Designing an antibody Fv against a TonB C-terminal domain-containing protein

Our target is a TonB C-terminal domain-containing protein from Acidobacteriota: MKVDTEPPAPKPLLKPVSGGVLNGMAVSLPAPTYPETARRMRVSGIVEVDVIVDENGKVISAQALSGPSALRDVAVQAALRARFTPTKLSGQPVKISGRINYNFTLPR

We start from this Fv, with VH and VL each numbered sequentially: VH: QVQLQETGGGLVQPGASMKLSCKASGFILTETLIYWVRQRPGQGLEWVAWINPEIGQTDYNDKVKGRATITRDTSSNTAYLQMSSLTSEDTAVYYCARDYYGMGYWGQGTTVTVSS VL: DIVLTQTPLTLPVSPGQRATISCRASQSLLENGKNYLQWYQQKPGQPPKLLVYWASKLASGVPARFSGSGSGTDFTLTIHPVEPEDFATYFCQQSYSARDTFGGGTKLEIK

Computed backbone of the complex, before any changes:
Amino acid sequence: MKVDTEPPAPKPLLKPVSGGVLNGMAVSLPAPTYPETARRMRVSGIVEVDVIVDENGKVISAQALSGPSALRDVAVQAALRARFTPTKLSGQPVKISGRINYNFTLPR
Amino acid sequence: QVQLQETGGGLVQPGASMKLSCKASGFILTETLIYWVRQRPGQGLEWVAWINPEIGQTDYNDKVKGRATITRDTSSNTAYLQMSSLTSEDTAVYYCARDYYGMGYWGQGTTVTVSS
Amino acid sequence: DIVLTQTPLTLPVSPGQRATISCRASQSLLENGKNYLQWYQQKPGQPPKLLVYWASKLASGVPARFSGSGSGTDFTLTIHPVEPEDFATYFCQQSYSARDTFGGGTKLEIK
């Protein structure tokens, strides 16, 4: 019978590290397409998208928290295409939770 | 059949107020943006205001901002334009229009004359 | 605001000829492959009638002798052949911005 003498491996982080507002940390932040129906109806405003970014900087989860309902789906789709610099904690890449703000404005 | 009808025009004195109505039939008011557009005698078309009747959002031409209010009553399928401090520059035919890929449906217009 | 300049102010033509009306915008009306420019016809004592939306799309019930073209800042309404009922004033209008504007109008007159 073999006895395992290796020290226990550190437990991986199960919960993403909170990153706050992530807009300025993006390597790529694709603009959402302004939906034609929202544009025609003059719907504008900020959509706040809650995201989880994986260890490689890829957005793996996106959900709209606020903003006009007609704009939420395109904002979520844009957030899923965003890319970030991987964040490290003590040299180890970690998941980040945070928000991306999308400001939909109409030309004046 | 989609229709819009303006009422509330007439002769008014300078400094007075007016309230115009735009009654819609054949469609639900909240489905479209509603415009007020005016035309002074012998002049071109001028945007006055619009409303998104679903959410109540509005915008106004600078010439009327501060003295114009556009509202709606979804139960009567009617939009309204109220203006105060009227001057002779406000003398015009006032149209309401439905915007749905362009202004395809217009009322017949109501004439407002501000006497001098 | 976006300025729309129509030329000419008055256009004399004979029935059966081609009429060409220009609208120039002070900035591009193009976004996502769409040009936010409309054309309207107005006869005296009547409301305007929509002819063309998005620069080139013919509104329902509008005769095929009407066509719109152009992109960005320069737009054209063409009537060919001109019929007697086409003598009227024509306006362009932009919906690119939330603050709509109209051109000054072009009066199509019998020559």
């Amino acid at each position: 019978m073999k006895v395992d003498t290796e020290p226990p491996a550190p437990k991986p982080l199960l919960k993403p590290v909170s990153g706050g507002v992530l807009n300025g940390m993006a390597v790529s932040l694709p603009a959402p397409t302004y939906p034609e129906t929202a544009r025609r109806m003059r719907v504008s405003g900020i959509v706040e998208v809650d995201v989880i970014v994986d260890e490689n900087g890829k957005v793996i989860s996106a959900q709209a928290l606020s903003g006009p309902s007609a704009l939420r789906d395109v904002a979520v789709q844009a957030a899923l295409r965003a890319r970030f610099t991987p964040t490290k904690l003590s040299g180890q890449p970690v998941k980040i939770s945070g928000r991306i703000n999308y400001n939909f404005t109409l030309p004046r | 059949q989609v229709q819009l009808q303006e009422t509330g025009g007439g002769l008014v004195q300078p400094g007075a107020s007016m309230k115009l109505s735009c009654k819609a039939s054949g469609f639900i008011l909240t489905e479209t943006l509603i415009y007020w557009v005016r035309q002074r005698p012998g002049q071109g078309l001028e945007w006055v205001a619009w409303i998104n009747p679903e959410i109540g959002q509005t915008d106004y031409n600078d010439k009327v901002k501060g003295r114009a209010t556009i509202t709606r009553d979804t139960s009567s399928n009617t939009a309204y334009l109220q203006m105060s401090s009227l001057t002779s520059e406000d003398t015009a035919v006032y149209y309401c229009a439905r915007d749905y890929y362009g202004m395809g449906y217009w009322g017949q217009g109501t004439t407002v004359t501000v006497s001098s | 605001d976006i300025v729309l300049t129509q030329t000419p102010l008055t256009l004399p033509v004979s029935p059966g000829q081609r009429a060409t009306i220009s609208c120039r915008a002070s900035q591009s009306l193009l976004e996502n492959g769409k040009n936010y420019l409309q054309w309207y016809q107005q006869k005296p004592g009547q409301p305007p009638k929509l002819l063309v939306y998005w620069a080139s799309k013919l509104a329902s019930g509008v005769p095929a002798r009407f066509s719109g073209s152009g992109s960005g800042t320069d737009f054209t309404l063409t009537i060919h052949p001109v019929e007697p009922e086409d003598f009227a004033t024509y306006f362009c209008q932009q919906s690119y911005s939330a603050r709509d504007t109209f051109g000054g109008g072009t009066k199509l007159e019998i020559k």

All structures and effects on binding here are computed, and none has been tested experimentally.

We begin with VL Ser97 to Pro, in CDR-L3, and in this mutant predicted recognition of the target is far poorer. The serine lies against target Pro107 and Arg108, and its backbone hydrogen-bonds to target Arg42. Proline restricts the backbone and lacks an amide hydrogen, which may disrupt the loop, though the mutant cannot be placed reliably enough to tell. The starting design remains our incumbent.

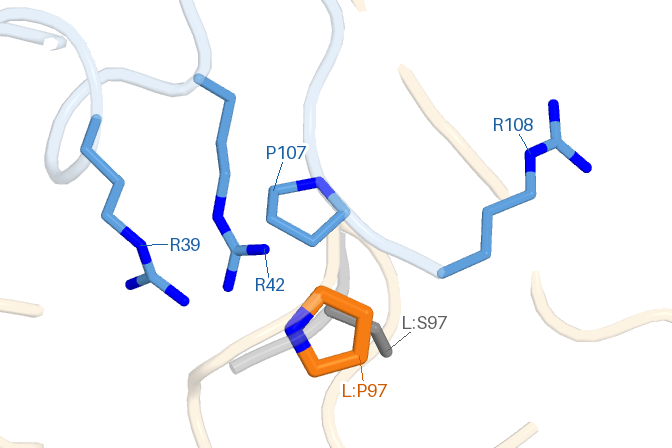
VL Ser97 to Pro, with the old side chain gray, the new one orange, and target Arg39, Arg42, Pro107 and Arg108 blue. The close-ups each come from a single predicted structure, whose polar contacts are dashed; the text follows the consensus of the predictions, so the two can differ.

VL Glu31 to Tyr with VL Arg99 to Leu yields a binder predicted to grip more firmly than the incumbent. In CDR-L1, position 31 trades a salt bridge with target Arg39 for packing against target Tyr34 and Arg39, plus a hydrogen bond to the Tyr34 backbone. In CDR-L3, leucine rests on target Arg108, where two positive charges sat close together, and Arg108 gains a salt bridge with VH Asp59, although VH Lys65 is now nearby. Either edit could be responsible, and we keep both.

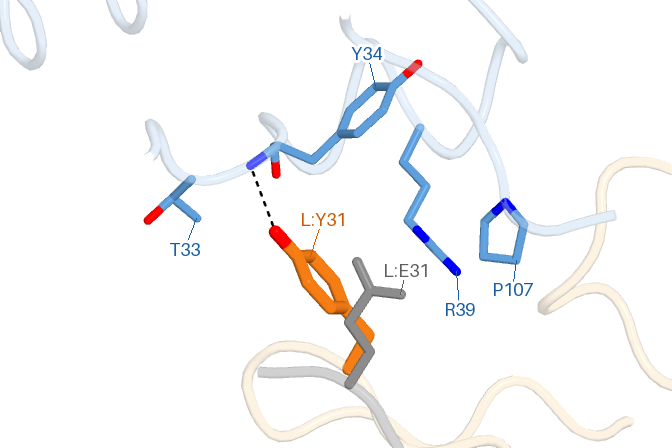
VL Glu31 to Tyr, with target Thr33, Tyr34, Arg39 and Pro107.

For the VL Ala98 to Ile mutant, predicted binding improves. This CDR-L3 position keeps its backbone hydrogen bond with target Pro107 and its contact with Leu106, and now also reaches target Arg42 and Arg108. The extra nonpolar surface seems to outweigh a few contacts lost elsewhere. Isoleucine joins the incumbent.

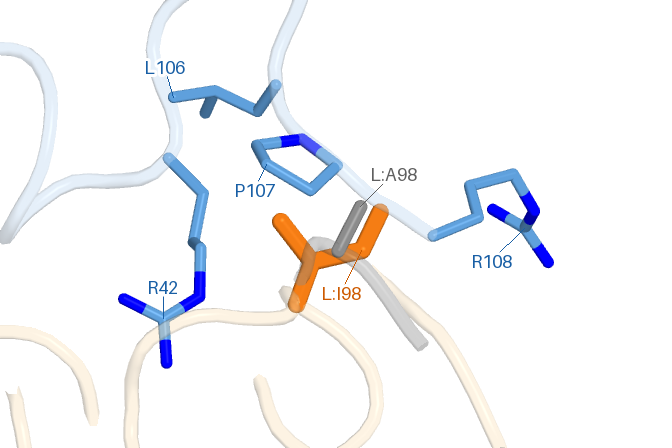
VL Ala98 to Ile, with target Arg42, Leu106, Pro107 and Arg108.

With VL Asp100 to Ile present, the binder's hold is expected to loosen. The CDR-L3 aspartate forms a salt bridge with target Arg42, which isoleucine only grazes. That arginine apparently needs a countercharge, so we keep aspartate.

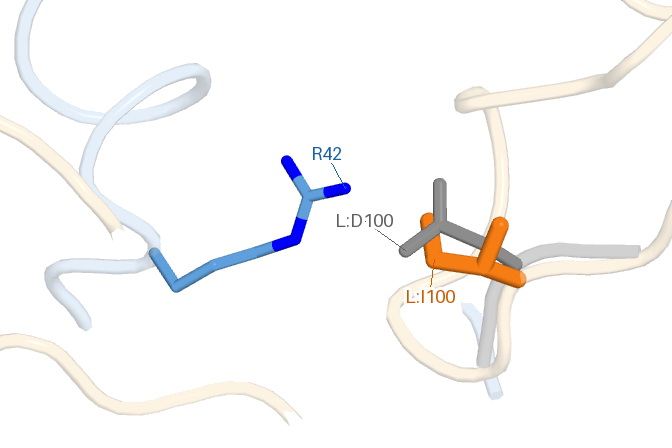
VL Asp100 to Ile, beside target Arg42.

In models of the complex, the mutant combining VH Leu33 to Ala and VL Lys34 to Ile binds far less favorably than the incumbent. The CDR-H1 leucine nestles against target Met41 and Arg42, while alanine scarcely reaches Met41. VL position 34 only skims target Glu36 either way. Hydrogen bonds from VL Tyr31 and Tyr36 vanish, and VH Asn52 switches backbone partners. Lost leucine packing is a plausible cause, but we cannot separate the edits, and neither stays.

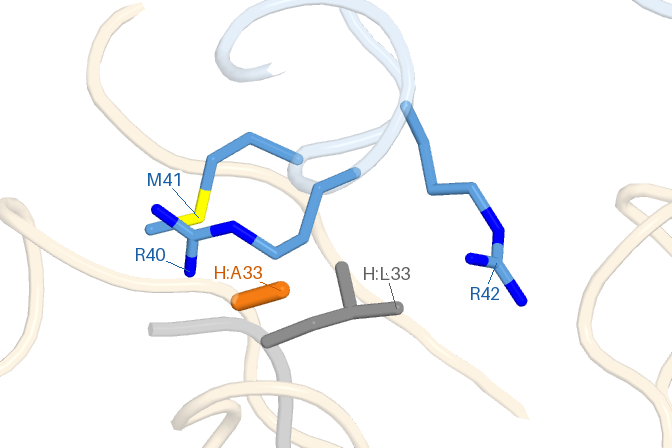
VH Leu33 to Ala, with target Arg40, Met41 and Arg42.

In the VL Tyr96 to Arg mutant, predicted recognition is poorer. Both residues contact target Pro107 from CDR-L3. Arginine adds a backbone hydrogen bond to target Arg39 but brings a like charge close to it, and VL Tyr31 loses its hydrogen bond. Repulsion may tip the balance, and tyrosine stays.

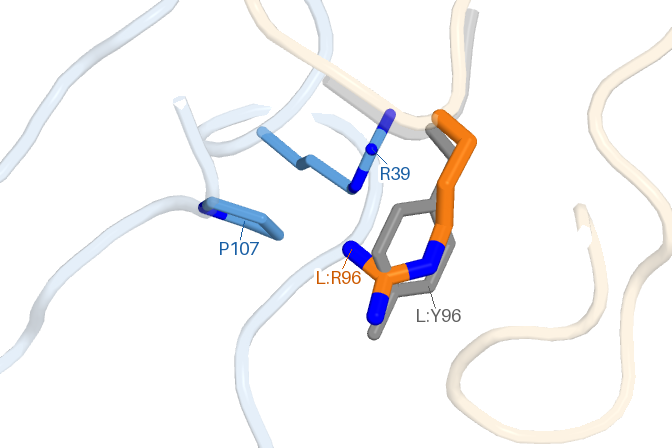
VL Tyr96 to Arg, with target Arg39 and Pro107.

VL Tyr36 to Asp with VL Ile98 to Glu yields a binder predicted to grip far less firmly. The CDR-L1 tyrosine hydrogen-bonds to target Glu36 and lies against both it and Arg39, whereas aspartate offers only a salt bridge to Arg39. Glutamate pairs with target Arg108 but gives up the packing on Arg42. The new salt bridges apparently cannot repay what is lost, though each edit's share is unknown. We discard both.

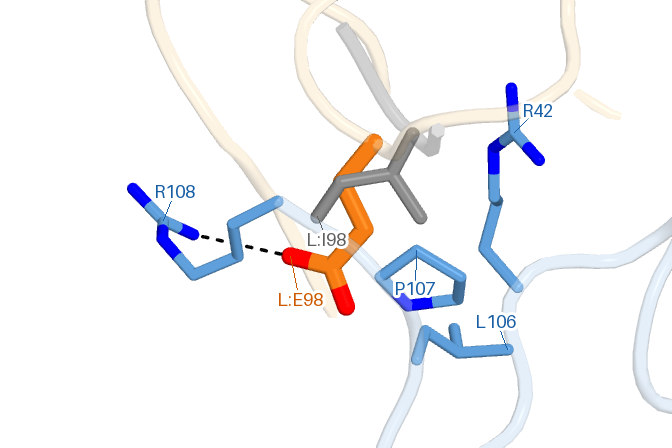
VL Ile98 to Glu, with target Arg42, Leu106, Pro107 and Arg108.

For VH Gln57 to Asp with VL Ile98 to Leu, predicted binding persists about unchanged. The CDR-H2 glutamine merely brushes target Arg42, and aspartate finds no lasting partner. Leucine keeps isoleucine's contacts except target Arg108, which VL Ser97 picks up along with Pro107. The incumbent stands.

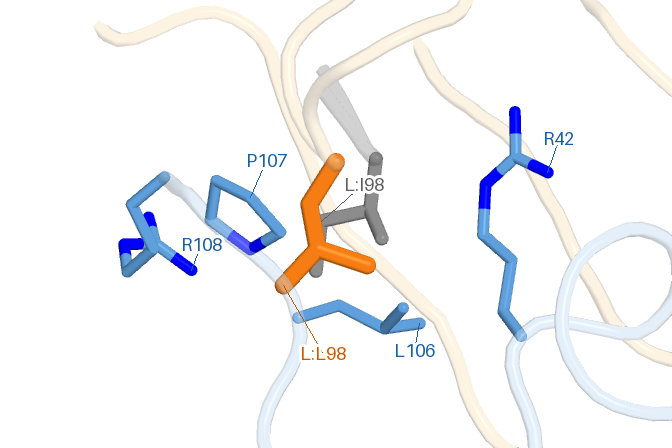
VL Ile98 to Leu, with target Arg42, Leu106, Pro107 and Arg108.

With VH Tyr100 to Phe in place, the hold is expected to stay about the same. Either ring makes only glancing contact with target Arg40 from CDR-H3, so the hydroxyl seems to contribute little. We leave the tyrosine.

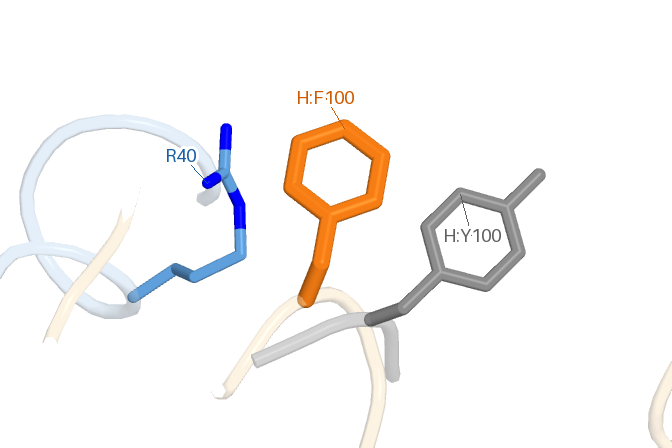
VH Tyr100 to Phe, beside target Arg40.

In the modeled complex, the VL Tyr36 to Phe mutant binds less favorably than the incumbent. The ring still meets target Arg39, but both the hydrogen bond and the packing with target Glu36 disappear. This hydroxyl has a partner, which probably explains why removing it is costly here. We keep tyrosine.

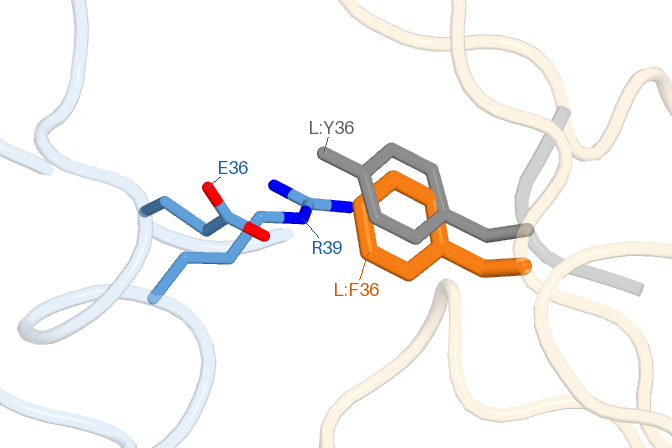
VL Tyr36 to Phe, with target Glu36 and Arg39.

In the mutant carrying VL Ile98 to Leu alone, predicted recognition is essentially intact. Leucine again touches target Arg42 and Leu106 and keeps the backbone bond with Pro107, while VL Ser97 covers target Arg108. Either branched hydrocarbon seems to fit, and the incumbent retains isoleucine.

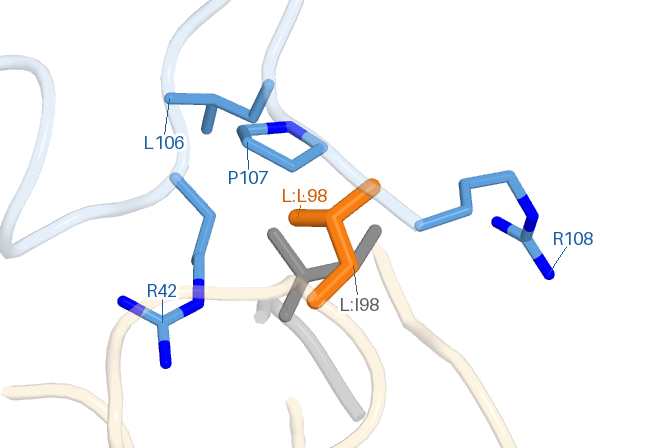
VL Ile98 to Leu, among target Arg42, Leu106, Pro107 and Arg108.

VH Leu33 to Trp yields a binder predicted to grip far less firmly. Leucine fits against target Met41 and Arg42, and the bulky indole may crowd them. With no dependable structure for this mutant, that remains a guess. Leucine stays.

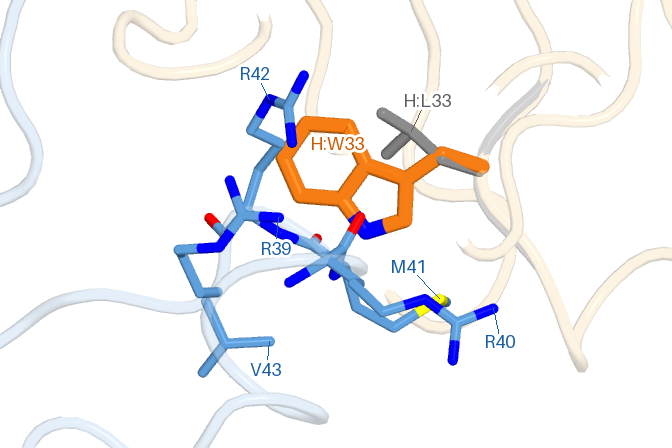
VH Leu33 to Trp, laid onto the earlier design's pose, with target Arg39 through Val43.

For VH Glu31 to Ile with VL Tyr36 to Arg, predicted binding deteriorates. VH position 31, in CDR-H1, hardly meets target Met41 in either form. The new arginine forms a salt bridge with target Glu36 but sits near positive Arg39, and the ring's packing is gone. VL Tyr31 also shifts off target Tyr34. The contacts point toward the VL edit without isolating it, and we take neither.

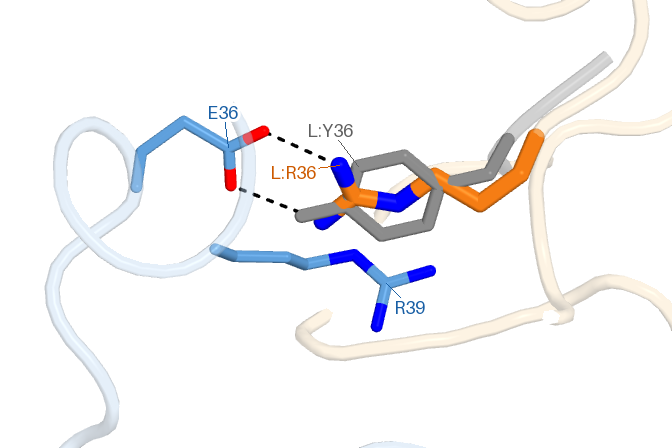
VL Tyr36 to Arg, with target Glu36 and Arg39.

With VH Tyr101 to Leu and VL Asp100 to Phe both present, the hold is expected to loosen greatly. The CDR-H3 tyrosine leans on target Arg40, which leucine hardly reaches. Phenylalanine touches target Arg42 but cannot replace the salt bridge, echoing the earlier isoleucine. Both losses may contribute, and the incumbent stands.

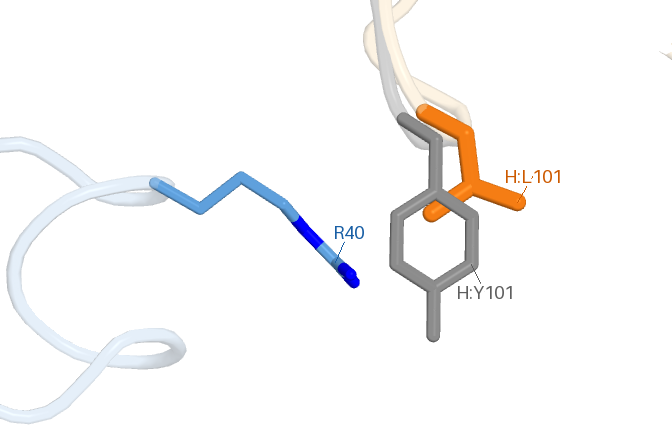
VH Tyr101 to Leu, beside target Arg40.

In the computed complex, the VL Ser95 to Asp mutant binds more favorably than the incumbent. This CDR-L3 position exchanges a backbone hydrogen bond to target Arg39 for a salt bridge with target Arg40. The carboxylate probably suits this arginine-rich helix because it adds a countercharge without sacrificing a large packing side chain. We carry it forward.

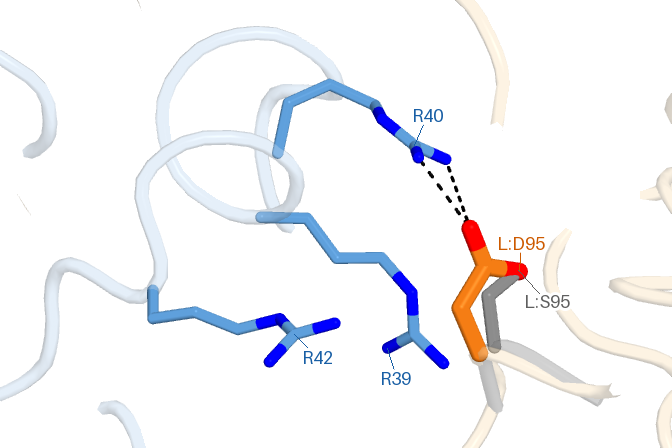
VL Ser95 to Asp, with target Arg39, Arg40 and Arg42.

In the VL Leu99 to Tyr mutant, predicted recognition is about the same. Tyrosine preserves the packing against target Arg108 and adds a hydrogen bond to it, with no clear benefit. An uncharged surface may be enough here, and we keep leucine.

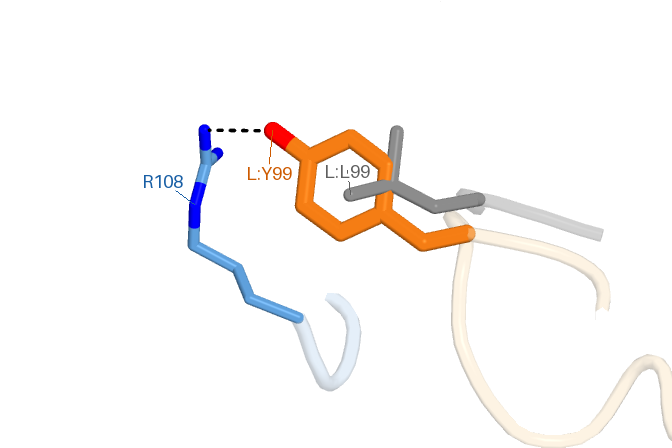
VL Leu99 to Tyr, beside target Arg108.

The best design overall carries VL Glu31 to Tyr, Ser95 to Asp, Ala98 to Ile and Arg99 to Leu. Its interface is modeled with confidence, and it is predicted to bind far better than the start. Here is its sequence: VH: QVQLQETGGGLVQPGASMKLSCKASGFILTETLIYWVRQRPGQGLEWVAWINPEIGQTDYNDKVKGRATITRDTSSNTAYLQMSSLTSEDTAVYYCARDYYGMGYWGQGTTVTVSS VL: DIVLTQTPLTLPVSPGQRATISCRASQSLLYNGKNYLQWYQQKPGQPPKLLVYWASKLASGVPARFSGSGSGTDFTLTIHPVEPEDFATYFCQQDYSILDTFGGGTKLEIK

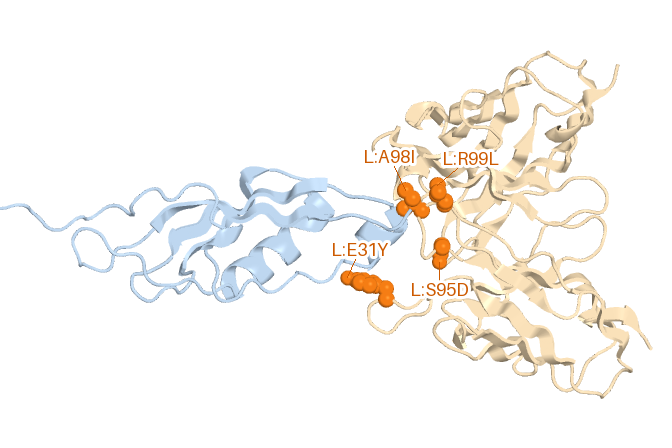
The whole final complex, with the target pale blue, the binder pale orange, and side chains that differ from the start as orange spheres.

So what does this target want? The predictions favor acidic partners for its arginines: VL Asp95 and VH Asp99 for Arg40, VL Asp100 for Arg42, and VH Asp59 for Arg108. Along target Leu106 to Arg108, they favor isoleucine or leucine at VL 98 and accept an uncharged leucine or tyrosine at VL 99. They also favor tyrosine at VL 36, with its hydroxyl on target Glu36, and a medium-sized leucine at VH 33 against target Met41 and Arg42. Tyrosines at VL 31 and 96 supply packing against target Tyr34 and Pro107.

The same predictions argue against placing arginine near the target's arginines, putting proline at VL 97 or tryptophan at VH 33, and removing the charge at VL 100. A new salt bridge looks most useful where it leaves the existing packing in place.